# Fitting a helical minibinder to FlgD

A protein surface that mixes leucine and valine with charged side chains and exposed backbone poses a chemical problem: a binder must cover the hydrocarbon without stranding polar groups away from water. The target here is the flagellar basal-body rod modification protein FlgD from Sphingomonas, and the binder is a 90-residue, four-helix design.

Target sequence: MQYSQVEQSIQQTGVLRNMLDKLSSDDLTSAGQLIGKTAEFDSSVSGFSDDNPAEWRWTFGAKPTTLEAEVLDSAGQVVARAQVTADSSGTFTWDGALAAGGKAKEGTYVLRLTAKAADGSTIPANLTSVGKVQEVVSREGELWAGIGGVALPLAKLTRVAA

Starting binder: SDEAARALRAALRNEAALREFLRDSREILRRYRRNPTPETRREARENHRKLIILYVFFLEAEARGDLSDETRELKEEAFRLMREVERALQ

All structures and binding outcomes described here are computed, and none is measured. Each round applies one or more swaps to the baseline, the best design so far.

## 1. Leu59 to Met

Predicted affinity is lower with Leu59 to Met. On binder helix 3, leucine rests against target Leu157, Thr158 and Val160, whereas the variant cannot be placed reliably. A flexible, unbranched chain may fit this patch less well.

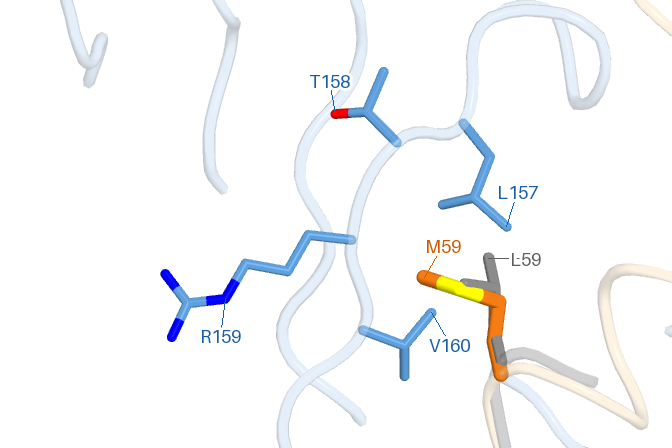
Leu59 to Met beside target Leu157, Thr158 and Val160, with the old side chain gray, the new one orange and target residues blue. In every panel, a dashed line is a polar contact in that particular model; the text counts only contacts that most of the models share.

## 2. Glu20 to Met, Ala63 to Val, Phe79 to Asp, Arg83 to Lys

These four swaps leave predicted affinity about the same, and the baseline stands. Binder Met20 adds target Ser9 and Ile10, while Val63 trades target Ala162 for Val160. On helix 4, Asp79 loses the packing against target Thr158, and Lys83 keeps a salt bridge to target Asp42 but drops the hydrogen bond to Ala155. Gains and losses may cancel.

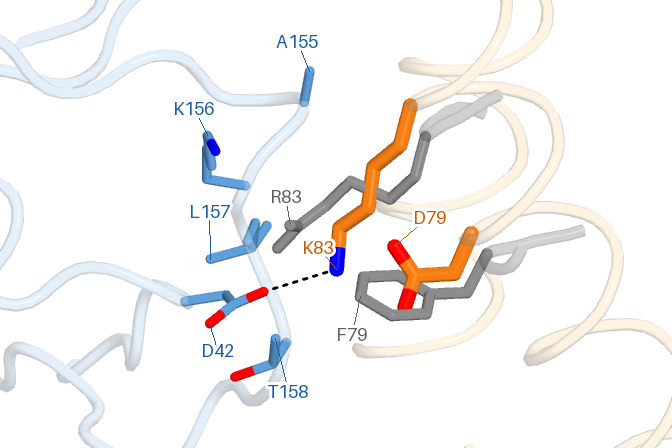
Arg83 to Lys and Phe79 to Asp, with target Asp42, Ala155 and Thr158.

## 3. Arg49 to Tyr, Ile52 to Leu, Glu60 to Tyr, Arg83 to Asp

This set has lower predicted affinity. Binder Arg49, Glu60 and Arg83 originally pair with target Asp27, Lys37 and Asp42, and binder Ile52 meets target Leu154. The variant has no dependable bound arrangement. Lost charge pairing is a plausible cause, though no single swap can be blamed.

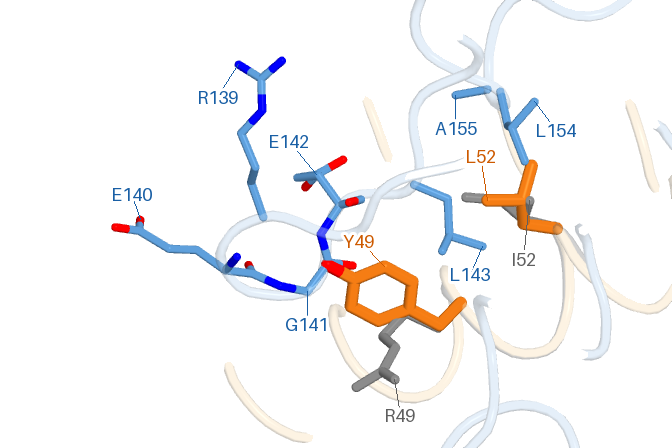
Arg49 to Tyr and Ile52 to Leu, laid onto the earlier pose, near target Gly141, Leu143 and Leu154.

## 4. Asp66 to Glu

Predicted affinity is essentially unchanged by Asp66 to Glu. Neither acid makes lasting contact with the target from this binder loop, and the swap is not kept.

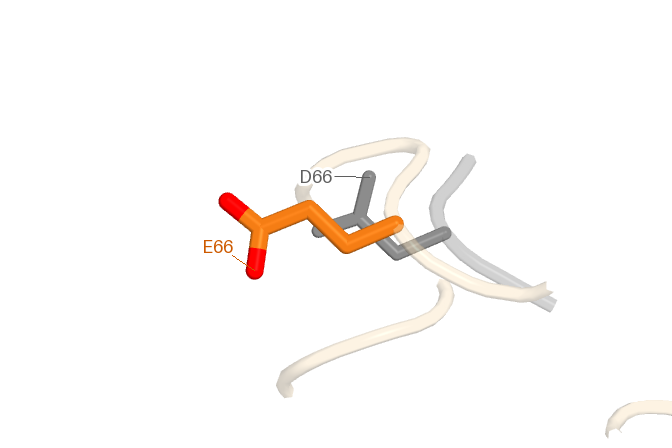
Asp66 to Glu, with no target residue near enough to draw.

## 5. Ala5 to Val, Asp24 to Glu, His48 to Tyr, Lys50 to Arg

Together these swaps give higher predicted affinity, and all four enter the baseline. Binder Tyr48 lies against target Gln33, where histidine only grazed Ala155. Binder Glu24 and Arg50 preserve salt bridges to target Arg17 and Asp21, and position 5 still just brushes target Leu23.

The binder also shifts, pairing its Arg49 with target Asp26 but losing the hydrogen bond from its Asn47 to target Arg17. The gain cannot be assigned to one swap.

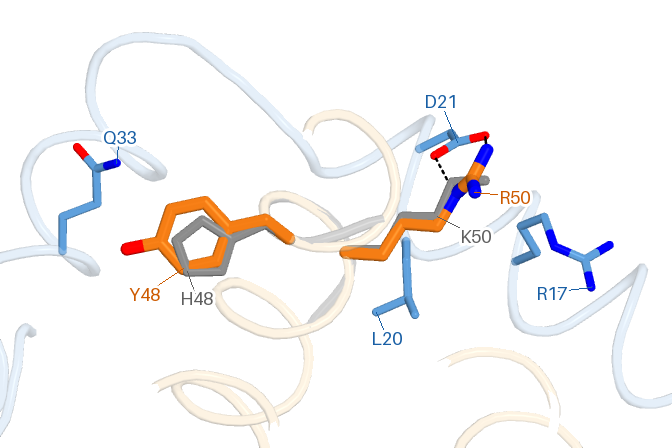
Lys50 to Arg and His48 to Tyr near target Arg17, Asp21 and Gln33, with the old binder laid onto the new pose.

## 6. Ile52 to Thr

Ile52 to Thr makes predicted affinity much lower. The helix 3 isoleucine sits against target Thr29, Gly32 and Gln33, and without it the binder's placement becomes uncertain. Smaller, polar threonine probably supplies too little nonpolar surface.

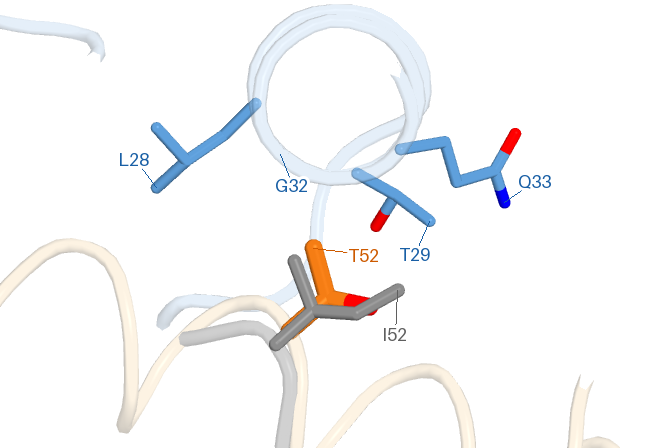
Ile52 to Thr, with target Thr29, Gly32 and Gln33.

## 7. Ala17 to Leu

With Ala17 to Leu, predicted affinity holds roughly level, so alanine stays. On helix 2, leucine extends the contact from target Gln12 to Thr13 and Leu16. The contacts do not explain why this extra packing brings no gain.

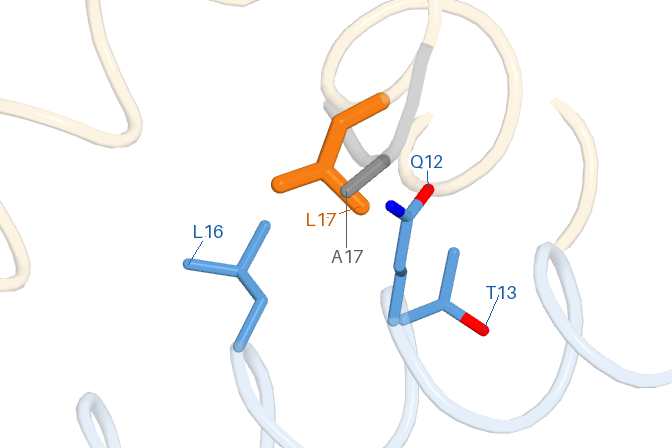
Ala17 to Leu beside target Gln12, Thr13 and Leu16.

## 8. Glu60 to Val

Predicted affinity is higher with Glu60 to Val, which is carried forward. In this baseline the helix 3 glutamate no longer has a steady partner, and valine only skims target Gly32, Gln33, Leu34 and Lys37.

The binder repositions: its Ser1 backbone hydrogen-bonds to target Asp27, its Val5 and Arg49 meet target Ala31 and Leu143, and its Tyr48 leaves target Gln33. The benefit may come from this reseating and the removal of an unpaired charge.

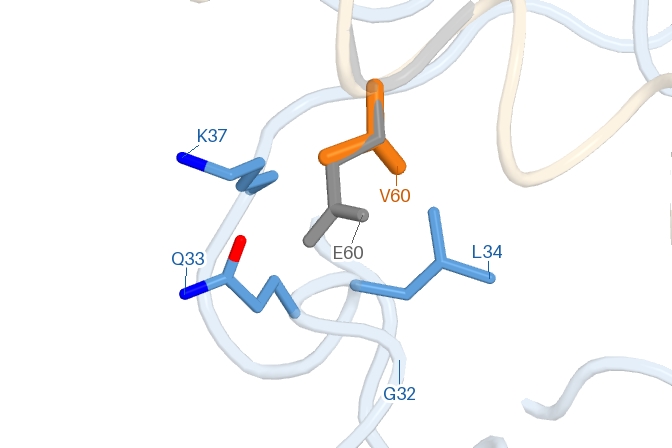
Glu60 to Val near target Gln33, Leu34 and Lys37, with the old binder laid onto the new pose.

## 9. Arg49 to Ala

Far lower predicted affinity follows Arg49 to Ala. From helix 3, arginine lies against target Leu143, while alanine scarcely reaches target Ser24. Arginine has no salt bridge in this baseline, so the loss may reflect its reach and packing more than its charge.

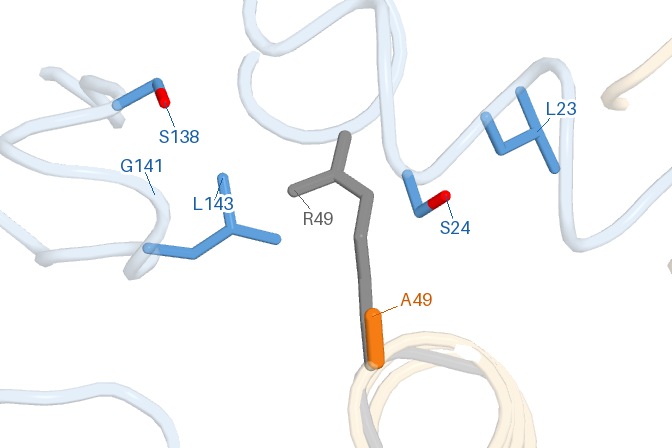
Arg49 to Ala, with target Ser24, Gly141 and Leu143.

## 10. Phe57 to Gln

Phe57 to Gln leaves predicted affinity much lower. The helix 3 ring covers target Leu23, whereas glutamine hydrogen-bonds to target Gln33 and the Ser30 backbone. Such bonds compete with water and apparently fail to repay the lost hydrophobic contact.

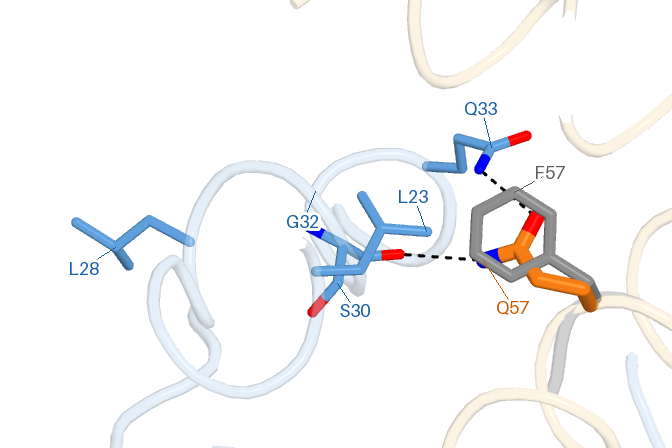
Phe57 to Gln among target Leu23, Ser30 and Gln33.

## 11. Asp2 to Gln, Leu59 to Val

Predicted affinity is lower for this pair. Binder position 2 loses a faint contact with target Ala31. Val59 retains target Leu157 and Val160 but exchanges Thr158 for Arg159. Valine's shorter reach and weaker preference for helices could both contribute.

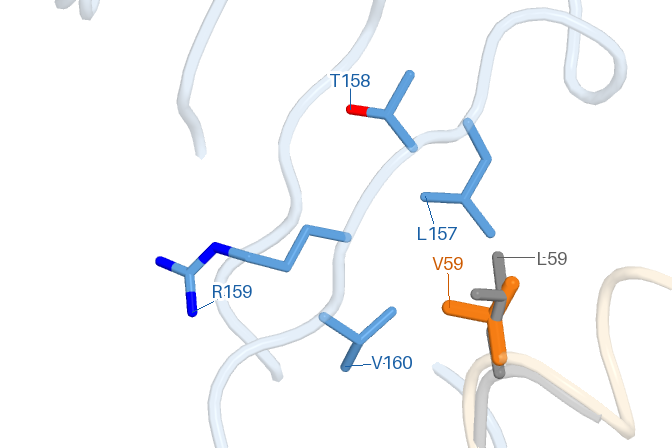
Leu59 to Val beside target Leu157 through Val160.

## 12. Glu3 to Ala, Leu59 to Val

This pair also yields lower predicted affinity. Binder position 3 has no lasting target contact in either form, and Val59 again trades target Thr158 for Arg159. The shared valine is the likeliest cause in both rounds, although it is not tested alone.

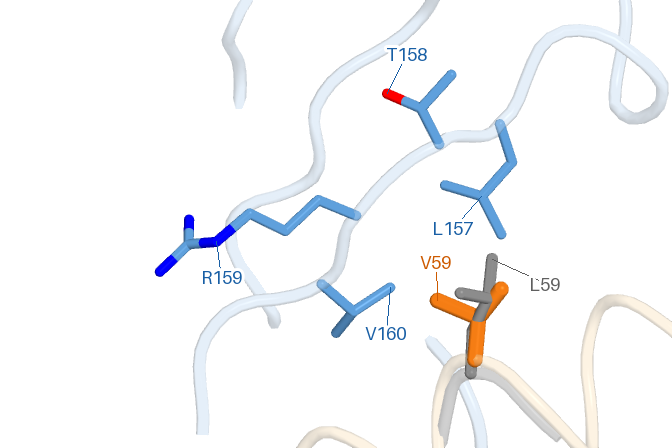
Leu59 to Val, with target Leu157, Thr158, Arg159 and Val160.

## 13. Val5 to Glu

Predicted affinity is sharply lower with Val5 to Glu. On helix 1, packing against target Ala31 gives way to a hydrogen bond with the Gly32 backbone, and binder Ser1 lets go of target Asp27. One hydrogen bond probably cannot offset drawing a carboxylate partly out of water.

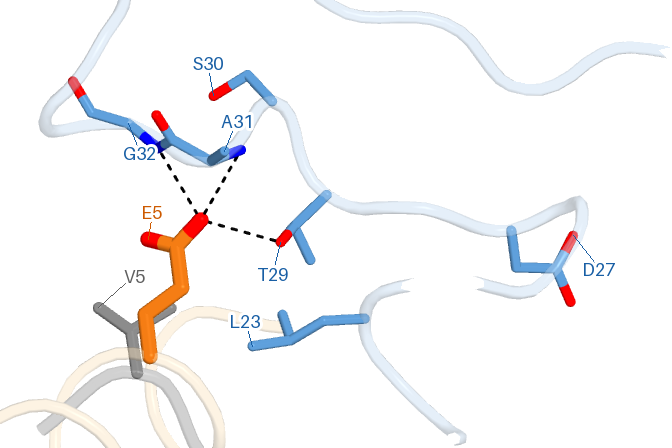
Val5 to Glu near target Asp27, Ala31 and Gly32.

## 14. Ala78 to Gln, Glu86 to Arg

These helix 4 swaps give lower predicted affinity. Binder position 78 stays off the interface. Glu86 forms a salt bridge with target Lys156, whereas Arg86 puts a positive charge beside that lysine. Repulsion likely outweighs its new hydrogen bond to the target Ala155 backbone.

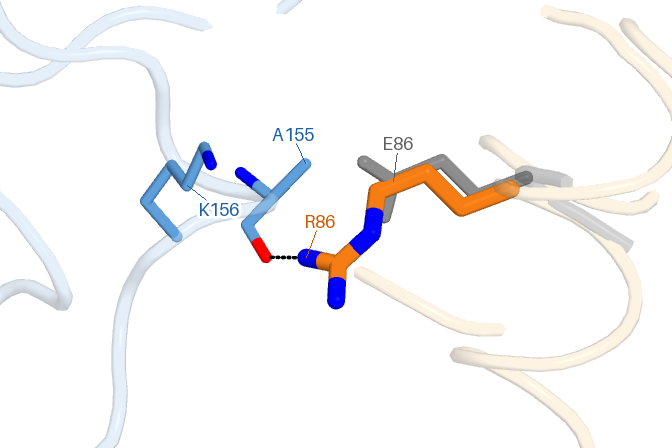
Glu86 to Arg beside target Ala155 and Lys156.

## 15. Leu8 to Met, Ala16 to Gln

With both swaps, predicted affinity is lower. On helix 1, Leu8 contacts target Leu20, and methionine spreads further to Leu16, Met19 and Leu23. Binder position 16 remains peripheral. Meanwhile binder Val5 and Ile53 separate from target Ala31 and Leu28, so the wider contact may cost fit elsewhere.

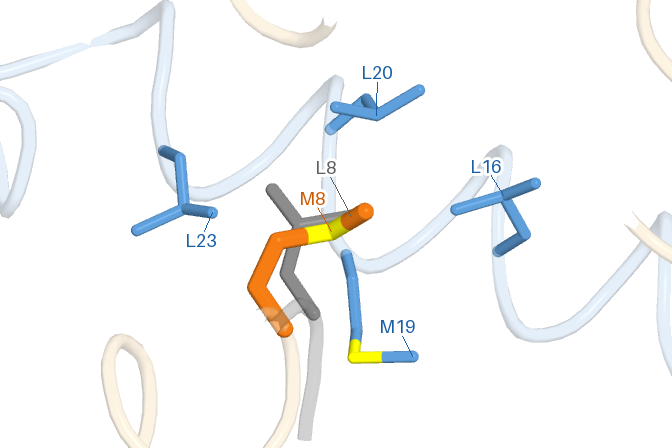
Leu8 to Met among target Leu16, Met19, Leu20 and Leu23.

## 16. Leu8 to Met, Ala17 to Lys, Arg45 to Gln, Leu54 to Asn

Predicted affinity is far lower for this combination. Binder Met8 again spreads over the target's leucines, Lys17 loses alanine's contacts with target Gln12 and Thr13, and position 45 has no steady partner. The pose shifts, and polar Asn54 presses against target Leu20, which leucine only grazed. That mismatch is one plausible cause among several.

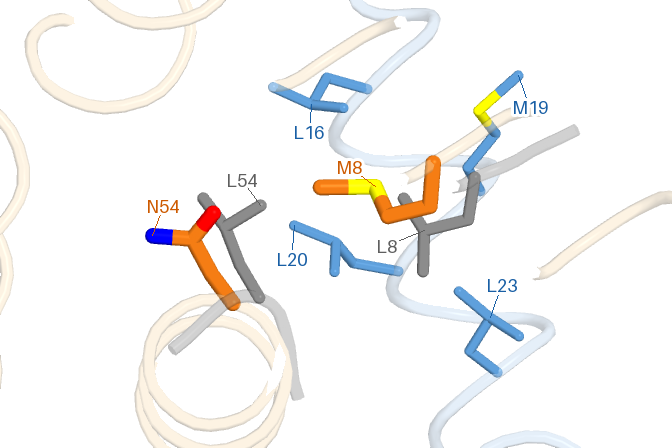
Leu8 to Met and Leu54 to Asn, with target Leu16, Leu20 and Leu23.

## 17. Ala17 to Leu, Tyr55 to Asn

Predicted affinity is much higher with this pair, which joins the baseline. Binder Leu17 leaves target Gln12 and Thr13 for nonpolar Val15 and Leu16. On helix 3, Asn55 hydrogen-bonds to the backbone of target Leu157, a residue that tyrosine merely brushed.

Leu17 alone makes little difference in round 7, which hints at a role for Asn55. That round uses a different baseline and pose, however, so the credit stays with the pair.

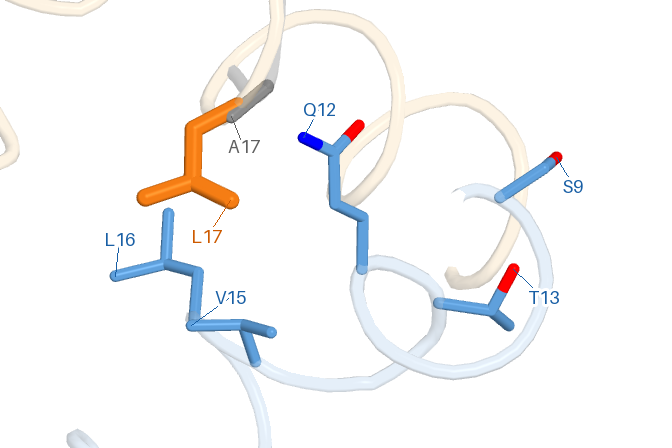
Ala17 to Leu near target Gln12, Thr13, Val15 and Leu16.

## 18. Glu24 to His, Arg50 to Lys, Val56 to Ile, Val60 to Met

These swaps result in lower predicted affinity. Binder His24 hydrogen-bonds to target Arg17 but gives up glutamate's salt bridge there and its bond to the Gly14 backbone. Binder Lys50 and Ile56 keep their predecessors' partners, though lysine's charge sits near target Arg17. Met60 settles against target Gln33 and Leu34. Poorer charge matching around target Arg17 may be responsible.

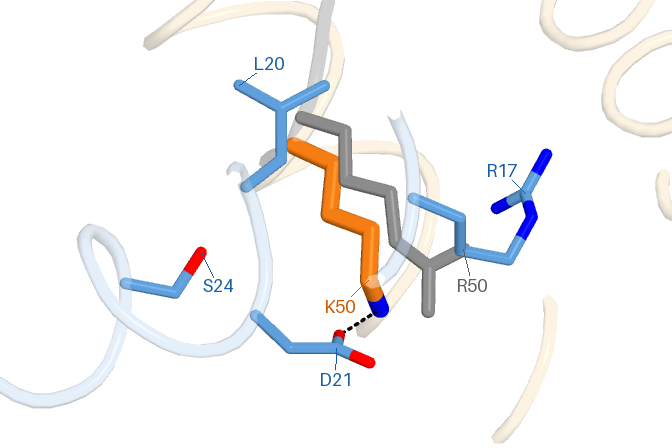
Arg50 to Lys beside target Arg17, Leu20 and Asp21.

## The resulting design

The best design comes from round 17, with predicted affinity much higher than at the start and a confidently modelled interface. It carries Ala5 to Val, Ala17 to Leu, Asp24 to Glu, His48 to Tyr, Lys50 to Arg, Tyr55 to Asn and Glu60 to Val.

Final binder: SDEAVRALRAALRNEALLREFLRESREILRRYRRNPTPETRREARENYRRLIILNVFFLVAEARGDLSDETRELKEEAFRLMREVERALQ

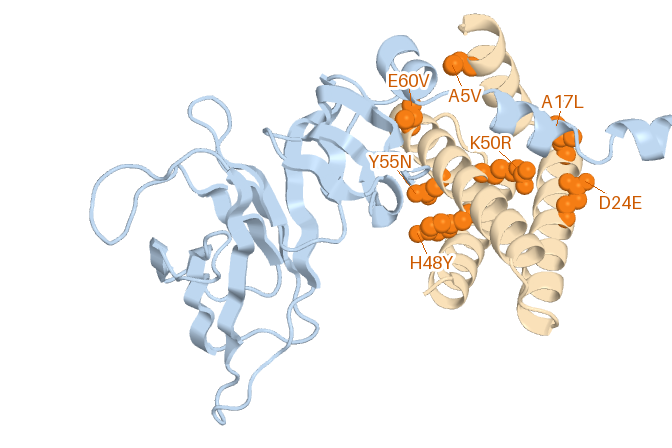
The final complex, with the target pale blue, the binder pale orange and side chains that differ from the start as orange spheres.

## What FlgD wants from a binder

The predictions favor nonpolar cover on two target regions. Binder Leu8, Leu17, Phe21, Ile53 and Phe57 line the stretch from target Val15 to Leu23, while binder Ile52, Val56 and Leu59 meet the stretch from target Leu154 to Val160. Binder Val5 adds a small hydrophobic contact at target Ala31, and position 49 fares far better with long arginine than with alanine.

Favored polar groups have definite partners. Binder Glu24, Arg50 and Glu86 pair with target Arg17, Asp21 and Lys156, and binder Asn55 bonds to the target Leu157 backbone, although none of these is tested alone.

The predictions disfavor polar replacements at binder positions 5, 52 and 57, an unpaired acid at 60, methionine and probably valine at 59, and probably a positive charge facing target Lys156. In these models, a new hydrogen bond does not make up for lost hydrophobic packing.